Mutating a nanobody against an archaeal ferredoxin

A cysteine in a glycine-rich loop is the landmark of this site on the target, a ferredoxin from Candidatus Woesearchaeota. Nearby lie methionines, which offer flexible, greasy surfaces, and aspartates, which offer negative charge. The binder is a 122-residue nanobody. All structures and binding effects here are computed estimates that experiments would have to confirm.

Target sequence: MGAVKFKDTVIPVEDGEPIRDACEQLGVPFGCRSGLCGTCMITIEEGENNLTELTPEEESMDRDRKHRLACQTQIRQNSITITFDEV

Starting nanobody: QVQLQESGGGLVQAGDSLRLSCTTSGSISSFYLVGWFRQAPGEEREFGASILYSGRTVYADSVKGRFTISRDNAKNTVYLQMNSLKAEDTAVYYCAAGELNEETRTLKYEYWGQGTQVTVSS

Here is the predicted structure of the unmutated complex.
Amino acid sequence: MGAVKFKDTVIPVEDGEPIRDACEQLGVPFGCRSGLCGTCMITIEEGENNLTELTPEEESMDRDRKHRLACQTQIRQNSITITFDEV
Amino acid sequence: QVQLQESGGGLVQAGDSLRLSCTTSGSISSFYLVGWFRQAPGEEREFGASILYSGRTVYADSVKGRFTISRDNAKNTVYLQMNSLKAEDTAVYYCAAGELNEETRTLKYEYWGQGTQVTVSS
């Protein structure tokens, strides 16, 4: 059982599951239905190795292990701590 | 002040083509990317296509193969070539420019045009 953490808020995410819904609950902006516009960019403060590999979509947007697209990313195991540009 | 101005919208028939233009007041190479969004009445704004500073292009599945984004840096203009238009492509099309926050490396679409109407009748 993993989690996505932002400030004092912790949202559980099962191993192997996408982080999109948890990130949306935390306030990460999702500006498009395709997941390709880039607005869902997040920074991984801790636990970047707990995530799945970068997708081709993330590579095309010049992402790296600490700078992910929330709509493209799944938790392999354990937890991550994120930051993002709040509105 | 960065300003974006869309042009090229109009009324066309299903199956027709249309080319939208987005002209920027600043150098388009200074943006991380420029993209096109669209919004039909009563619906959420939807990503269509973008072109990154590197020239790499990204398309939503709904338009892939029919729309082509391109740019002309000398004219500070980004184009959206829309082919095989369908009634469901009817929307206001917005040009937007995104900048990458250097500290957080996150994208924000800071600049938006006023939109241009595209109407596809069947």

Residues are numbered sequentially along each chain, not by an antibody scheme. Mutations are always in the binder, in its loops CDR1, CDR2 and CDR3. Each mutant is made from the running best and compared with it. At first that is the starting nanobody, which cannot be placed reliably on the target.

1. The first mutant combines V58W in CDR2 with T106Y in CDR3, replacing small branched side chains that have no known contacts. These changes decrease predicted affinity for the target. The mutant cannot be placed either, so no contact explains the decline, and the starting design stays.

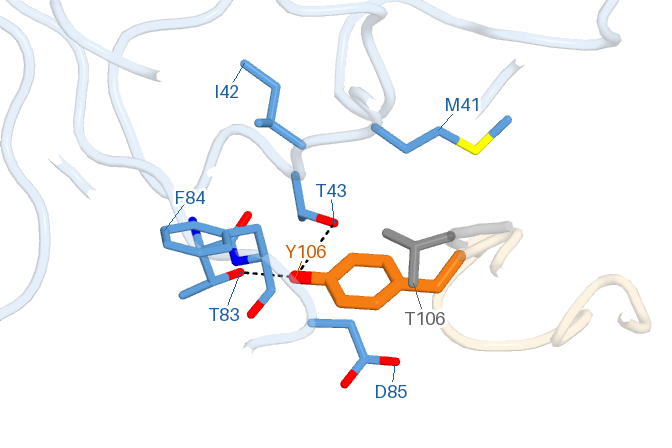
T106Y near target M41, T43 and D85, with the old side chain gray, the new one orange and target residues blue. Dashes in these pictures mark polar contacts in a single prediction; only those that persist from model to model count as bonds in the text.

2. R56S removes a positive charge from CDR2, and T106L makes a CDR3 position more hydrophobic. Neither original residue has an established partner. Predicted recognition of the target is about equal to that of the running best. The binding mode remains uncertain, and neither mutation is kept.

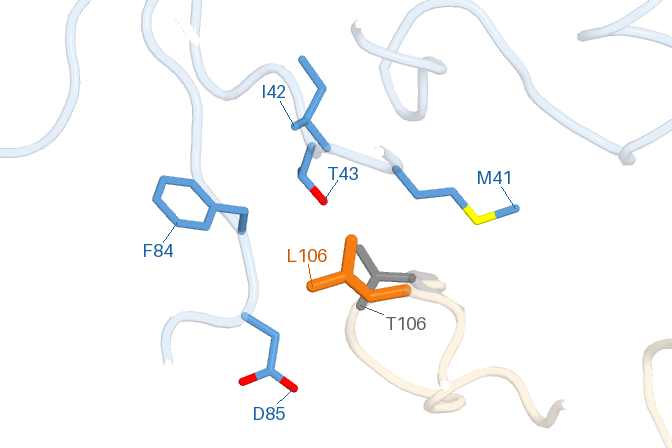
T106L near target M41, I42 and D85.

3. V58M lengthens a CDR2 side chain, while L100Q makes a CDR3 side chain polar, again with no contacts to go on. For predicted binding, the pair is harmful. Without a trustworthy model of the complex the cause is unknown, and both are dropped.

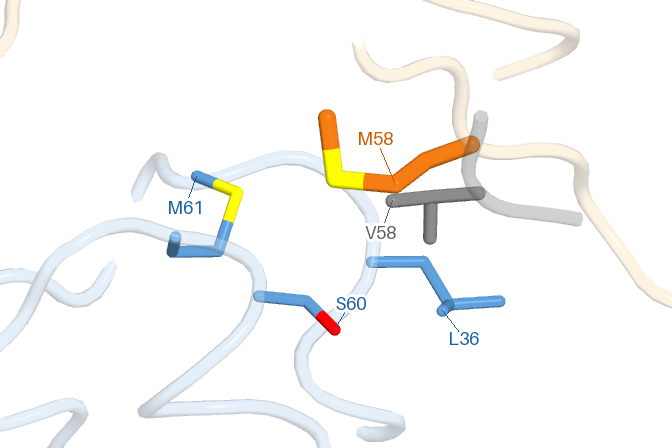
V58M near target L36, S60 and M61.

4. Y32F removes a hydroxyl from CDR1, while R56K and V58I make conservative swaps in CDR2, all at positions with no known partners. Predicted affinity rises relative to the running best, and all three are carried forward. A credible complex now appears: F32 rests on target M61, K56 on S60, and I58 on L36 and M61. Hydrophobic cover around M61 plausibly helps, although no single mutation can take the credit.

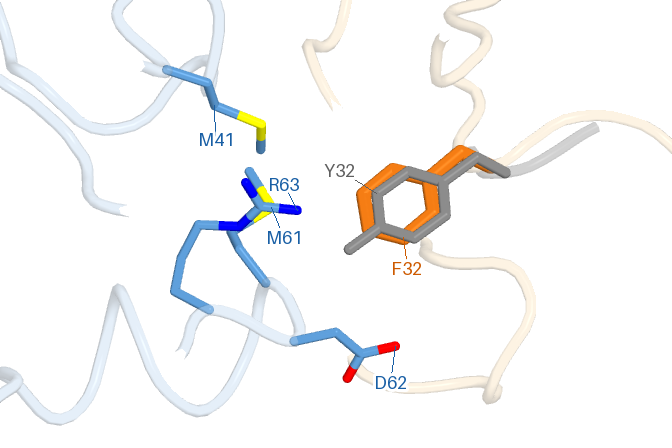
Y32F near target M41, M61, D62 and R63.

5. T104P alters a CDR3 threonine whose backbone hydrogen-bonds to target T43, and which also touches and hydrogen-bonds to target D85. The change sharply decreases predicted affinity and is discarded. The complex is no longer modelled reliably. Proline has neither a backbone NH nor a hydroxyl, and it restricts the chain's shape, so it probably disrupts the fit against the target's strand.

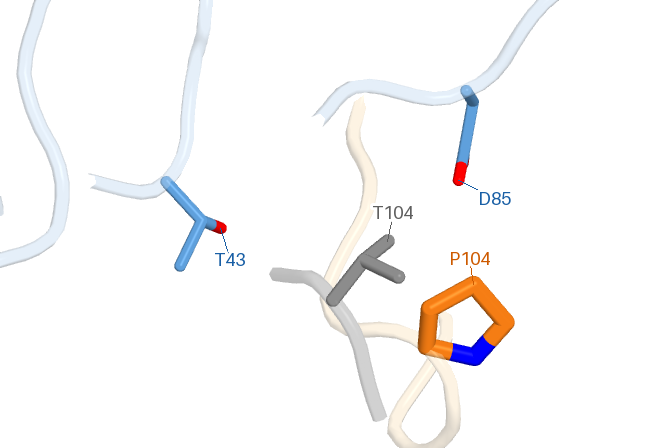
T104P laid onto the earlier design's pose, near target T43 and D85.

6. This mutant carries I58V, L100F and T106F. In the running best, I58 touches target L36 and M61, L100 touches M41, and T106 touches M41 and D85. Predicted recognition is far poorer, so none is kept. No dependable binding mode survives. Two new rings may crowd M41, or the shorter valine may leave a gap, and this mutant cannot separate those explanations.

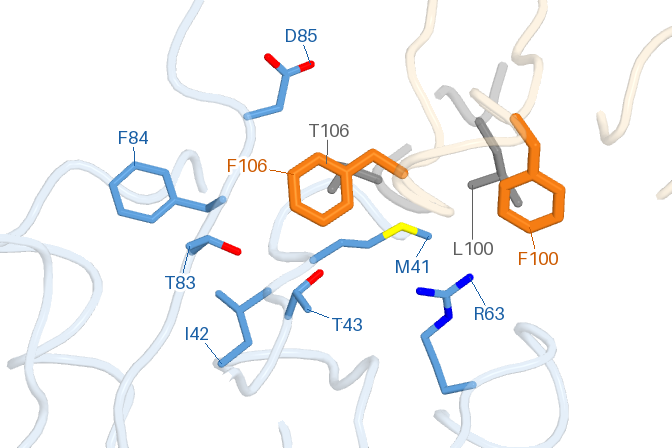
T106F and L100F near target M41, T43 and D85.

7. G98Y adds a large side chain to CDR3, where glycine makes no lasting contact with the target. For predicted binding it is beneficial, and it joins the running best. Y98 lies against target C37 and G38 and hydrogen-bonds to T39 and the backbone of C37. Elsewhere, binder F32 reaches M41 and N101 engages D85, while L107 leaves G38 and M41 and T104 loses its packing against D85. Tyrosine probably suits this loop because its ring covers surface while its hydroxyl finds polar partners.

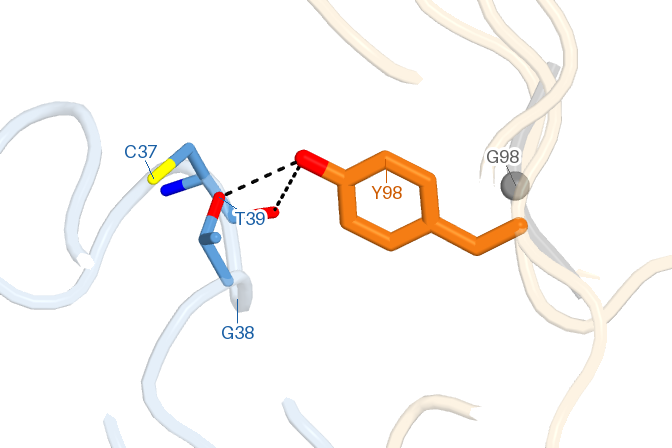
G98Y near target C37, G38 and T39.

8. F32L replaces the CDR1 ring that touches both target methionines, M41 and M61. Predicted affinity falls steeply, and F32 stays. The mutant has no convincing placement on the target. Leucine is hydrophobic too, so the likely requirement is the reach and flat face of an aromatic ring, against which methionine packs well.

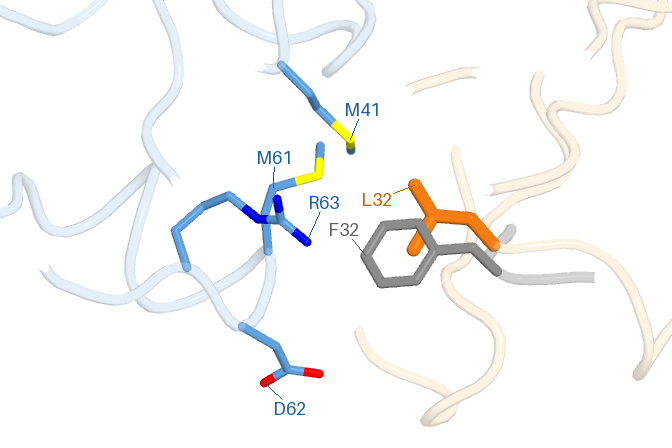
F32L near target M41, M61 and R63.

9. L100M and L107I alter CDR3 leucines that touch target M41 and T39, respectively. Together they decrease predicted affinity and are left behind. M100 still meets M41, and I107 shifts from T39 to M41. Meanwhile binder Y98 loses its hydrogen bonds to C37 and T39 and its contact with G38. The cost may therefore be indirect, through disturbing a useful neighbor.

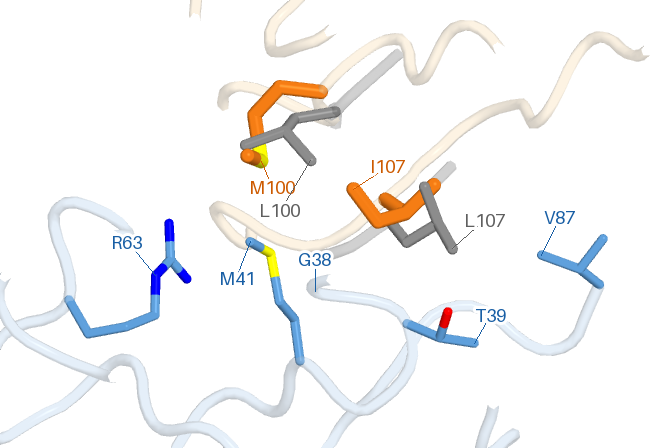
L107I and L100M near target G38, T39 and M41.

10. F32L returns, with L52F in CDR2 and R105E in CDR3. F32 touches target M41 and M61, and L52 touches M61. R105 makes a salt bridge with target D64, leans on H67 and has backbone-mediated hydrogen bonds with D62 and R63, although it sits close to R63's like charge. Predicted recognition is far poorer, and the set is dropped. The binding mode is again uncertain. Glutamate could be repelled by D64, but F32L alone causes such a collapse, so we learn little about its companions.

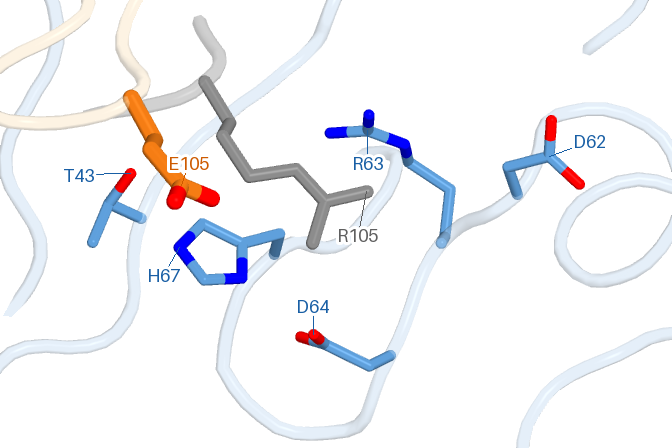
R105E near target D62, R63, D64 and H67.

11. Here the mutations are Y53N, T106V and E110S. In CDR2, Y53 hydrogen-bonds to target D62. In CDR3, T106 touches target M41, I42 and F84 and hydrogen-bonds to D85, while E110 grazes T39. For predicted binding the combination is essentially inconsequential, and it is not adopted. N53 and S110 have no stable partners, and V106 keeps the packing, adding T43 and D85, without the hydrogen bond. Binder S54 and K56 pick up D62, which may offset the losses.

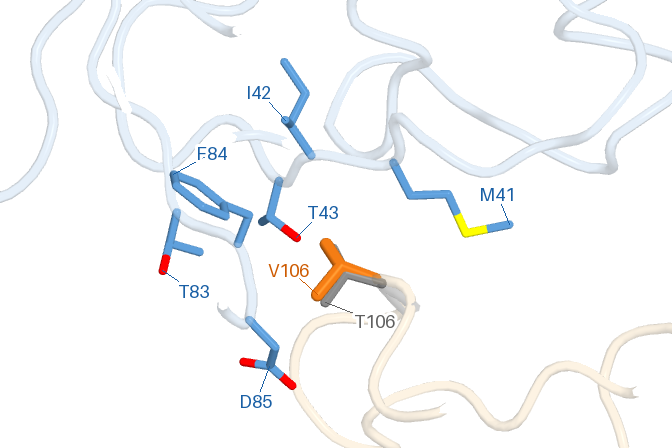
T106V near target M41, I42, F84 and D85.

12. I58F enlarges the residue against target L36 and M61, while Y98L replaces the tyrosine that hydrogen-bonds to C37 and T39. Predicted affinity falls, so the running best stands. F58 keeps its neighbors and adds S60. L98 touches G38 and T39 but makes neither hydrogen bond. That loss is a plausible cause, despite new contacts from binder L33 and S50 to the same loop, though I58F may contribute.

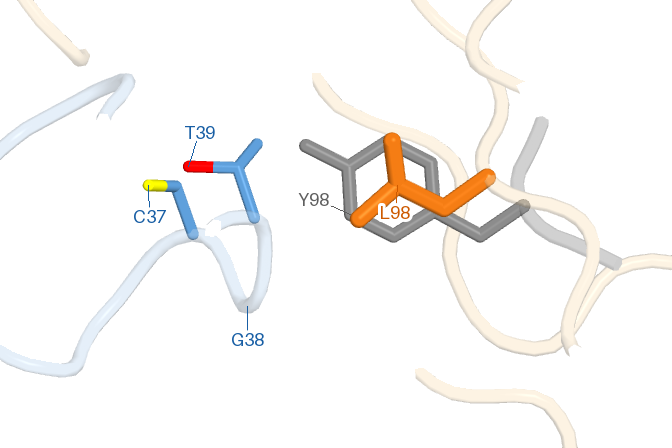
Y98L near target C37, G38 and T39.

13. E103R and E110A remove two negative charges from CDR3 and add a positive one. E103 has no persistent partner, and E110 only brushes target T39. The changes increase predicted affinity, and both are carried forward. Neither new residue makes a stable contact, so direct interactions do not explain the gain. A more positive loop may simply suit this acidic target.

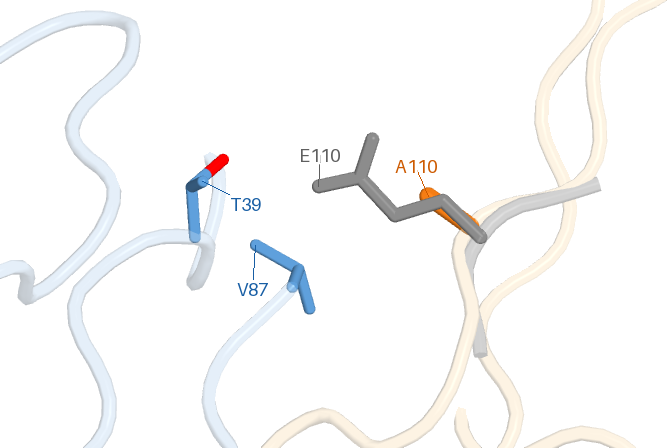
E110A near target T39 and V87.

14. L33A shortens a CDR1 residue in faint contact with target C37 and M61, and L100V shortens the one against M41. Predicted recognition is poorer than in the running best, and the pair is set aside. V100 still touches M41, but A33 loses touch with the target, and binder Y98 loses its hydrogen bond to C37. One of the leucines may help support that tyrosine.

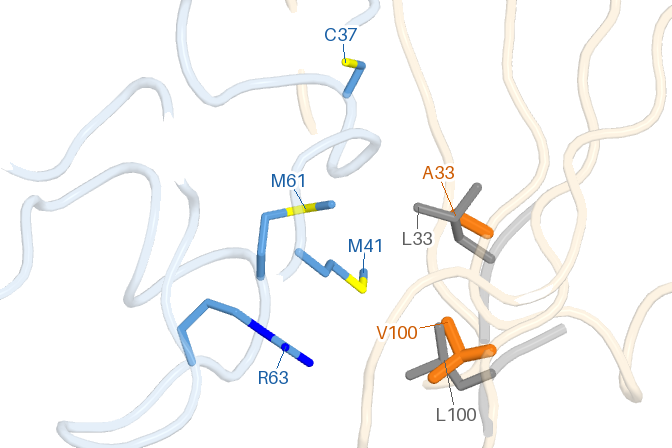
L100V and L33A near target C37, M41 and M61.

15. This mutant combines F32A, I58V and R105K. F32 touches target M41 and M61, I58 touches L36, S60 and M61, and R105 interacts with D62, R63, D64 and H67. For predicted binding the set is very harmful, and it is discarded. No reliable complex is found. Removing the ring is the leading suspect, given F32L, but I58V also weakens the cover over M61 and cannot be cleared.

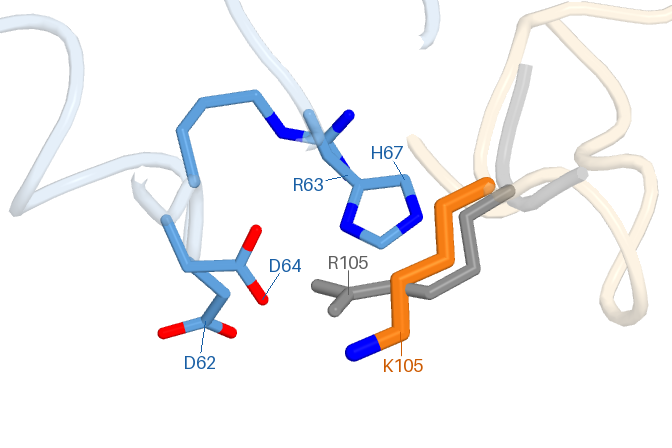
R105K near target D62, R63, D64 and H67.

16. N101S shortens a CDR3 residue that touches and hydrogen-bonds to target D85. Predicted affinity rises, and this mutant becomes the running best. S101 still touches D85, and binder R103 now forms a salt bridge with it. Around target D62, binder L52 and S54 gain contacts, while Y53 loses its hydrogen bond and R105 loses those to D62 and R63. The smaller serine may give the arginine room to reach the aspartate.

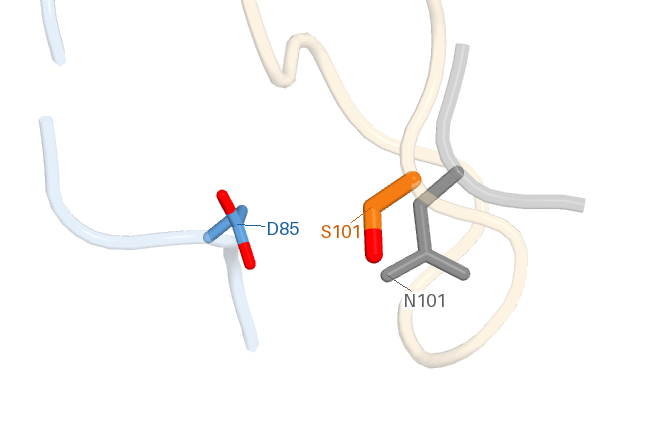
N101S near target D85.

17. R103H replaces the arginine in that salt bridge with target D85. The change decreases predicted affinity, so R103 stays. H103 makes no lasting contact. Histidine is shorter and mostly uncharged at neutral pH, which suggests that this position benefits from a long, positive side chain.

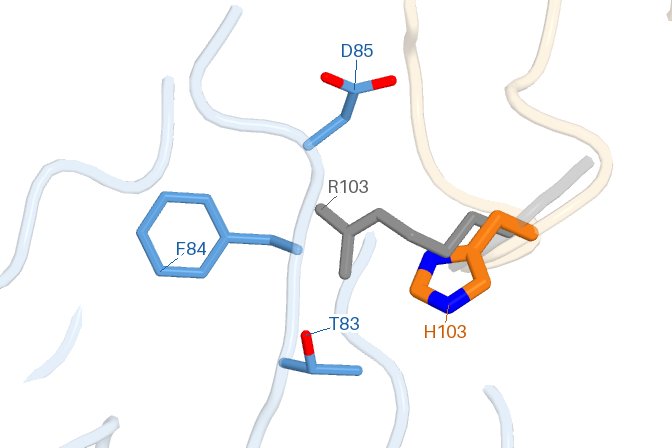
R103H near target T83, F84 and D85.

18. Y53S comes with L100V and R105K. At this stage Y53 has no steady partner, L100 touches target M41, and R105 touches H67. Predicted recognition is improved over the running best, and all three are kept. S53 remains free, while V100 and K105 retain their predecessors' partners. Binder T104 regains packing against D85 and L107 against M41, as S101's packing against D85 lapses. Smaller side chains may let CDR3 settle better. The result also shifts suspicion away from L100V and R105K in mutants 14 and 15, although the background differs.

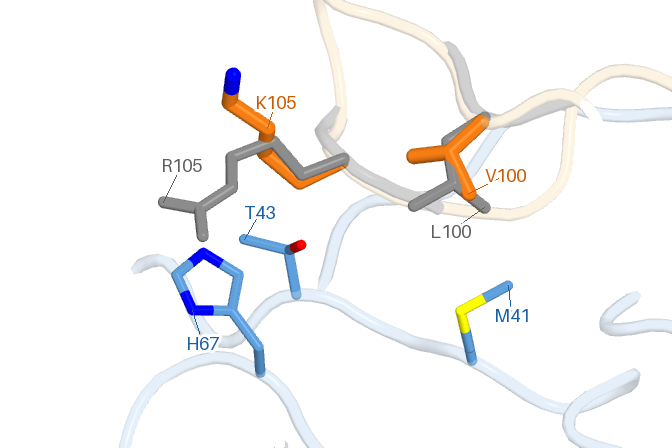
R105K and L100V near target M41, T43 and H67.

19. F32Y restores the original hydroxyl to the ring that now touches target M41, M61 and R63. Predicted affinity stays about level, and F32 is retained. Y32 keeps both methionines and hydrogen-bonds to R63 and the backbone of M61, but binder Y98 loses its bond to C37 and L107 leaves M41. Gains and losses appear to cancel, suggesting that the ring matters more than the hydroxyl.

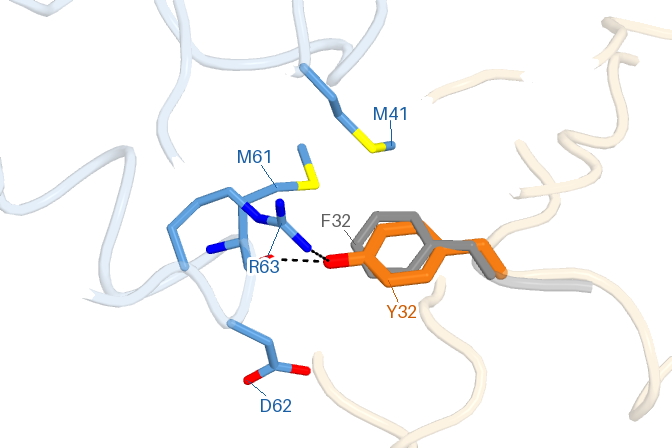
F32Y near target M41, M61, D62 and R63.

The overall best is mutant 18, which has a confidently modelled interface and is predicted to bind far better than the start. It carries Y32F, Y53S, R56K, V58I, G98Y, L100V, N101S, E103R, R105K and E110A.

Final nanobody: QVQLQESGGGLVQAGDSLRLSCTTSGSISSFFLVGWFRQAPGEEREFGASILSSGKTIYADSVKGRFTISRDNAKNTVYLQMNSLKAEDTAVYYCAAYEVSERTKTLKYAYWGQGTQVTVSS

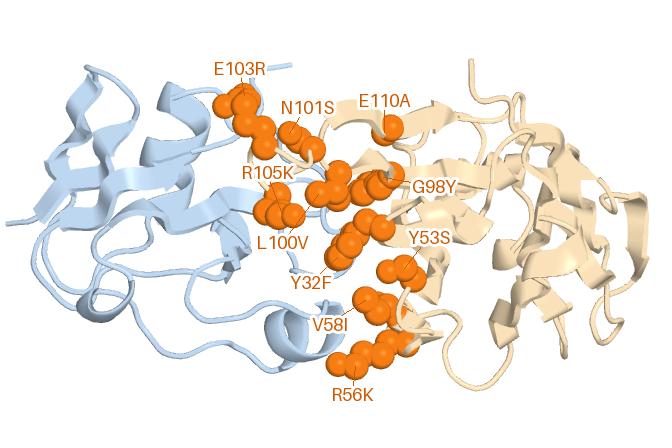
The whole final complex, with the target pale blue, the binder pale orange and side chains that differ from the start as orange spheres.

For this target, the predictions favor hydrophobic cover over M41 and M61, centered on an aromatic ring, phenylalanine or tyrosine, at binder position 32. Binder L52 and I58 flank M61, while V100, T106 and L107 gather around M41. At the target's cysteine loop, they favor tyrosine at binder position 98, which both packs and hydrogen-bonds, with framework F37 and F47 also resting against C37.

Around the target's aspartates, the models favor hydrogen-bond donors and positive charge: binder S54 and K56 at D62, and a small S101 beside a long R103 at D85. Binder T104 ties CDR3 to target T43 and D85.

The clearest things to avoid, by these predictions, are leucine at binder position 32, proline at 104 and histidine at 103. Valine at 58, rings at 100 or 106, and shortening L33 are also suspect, but each was tried only alongside other mutations.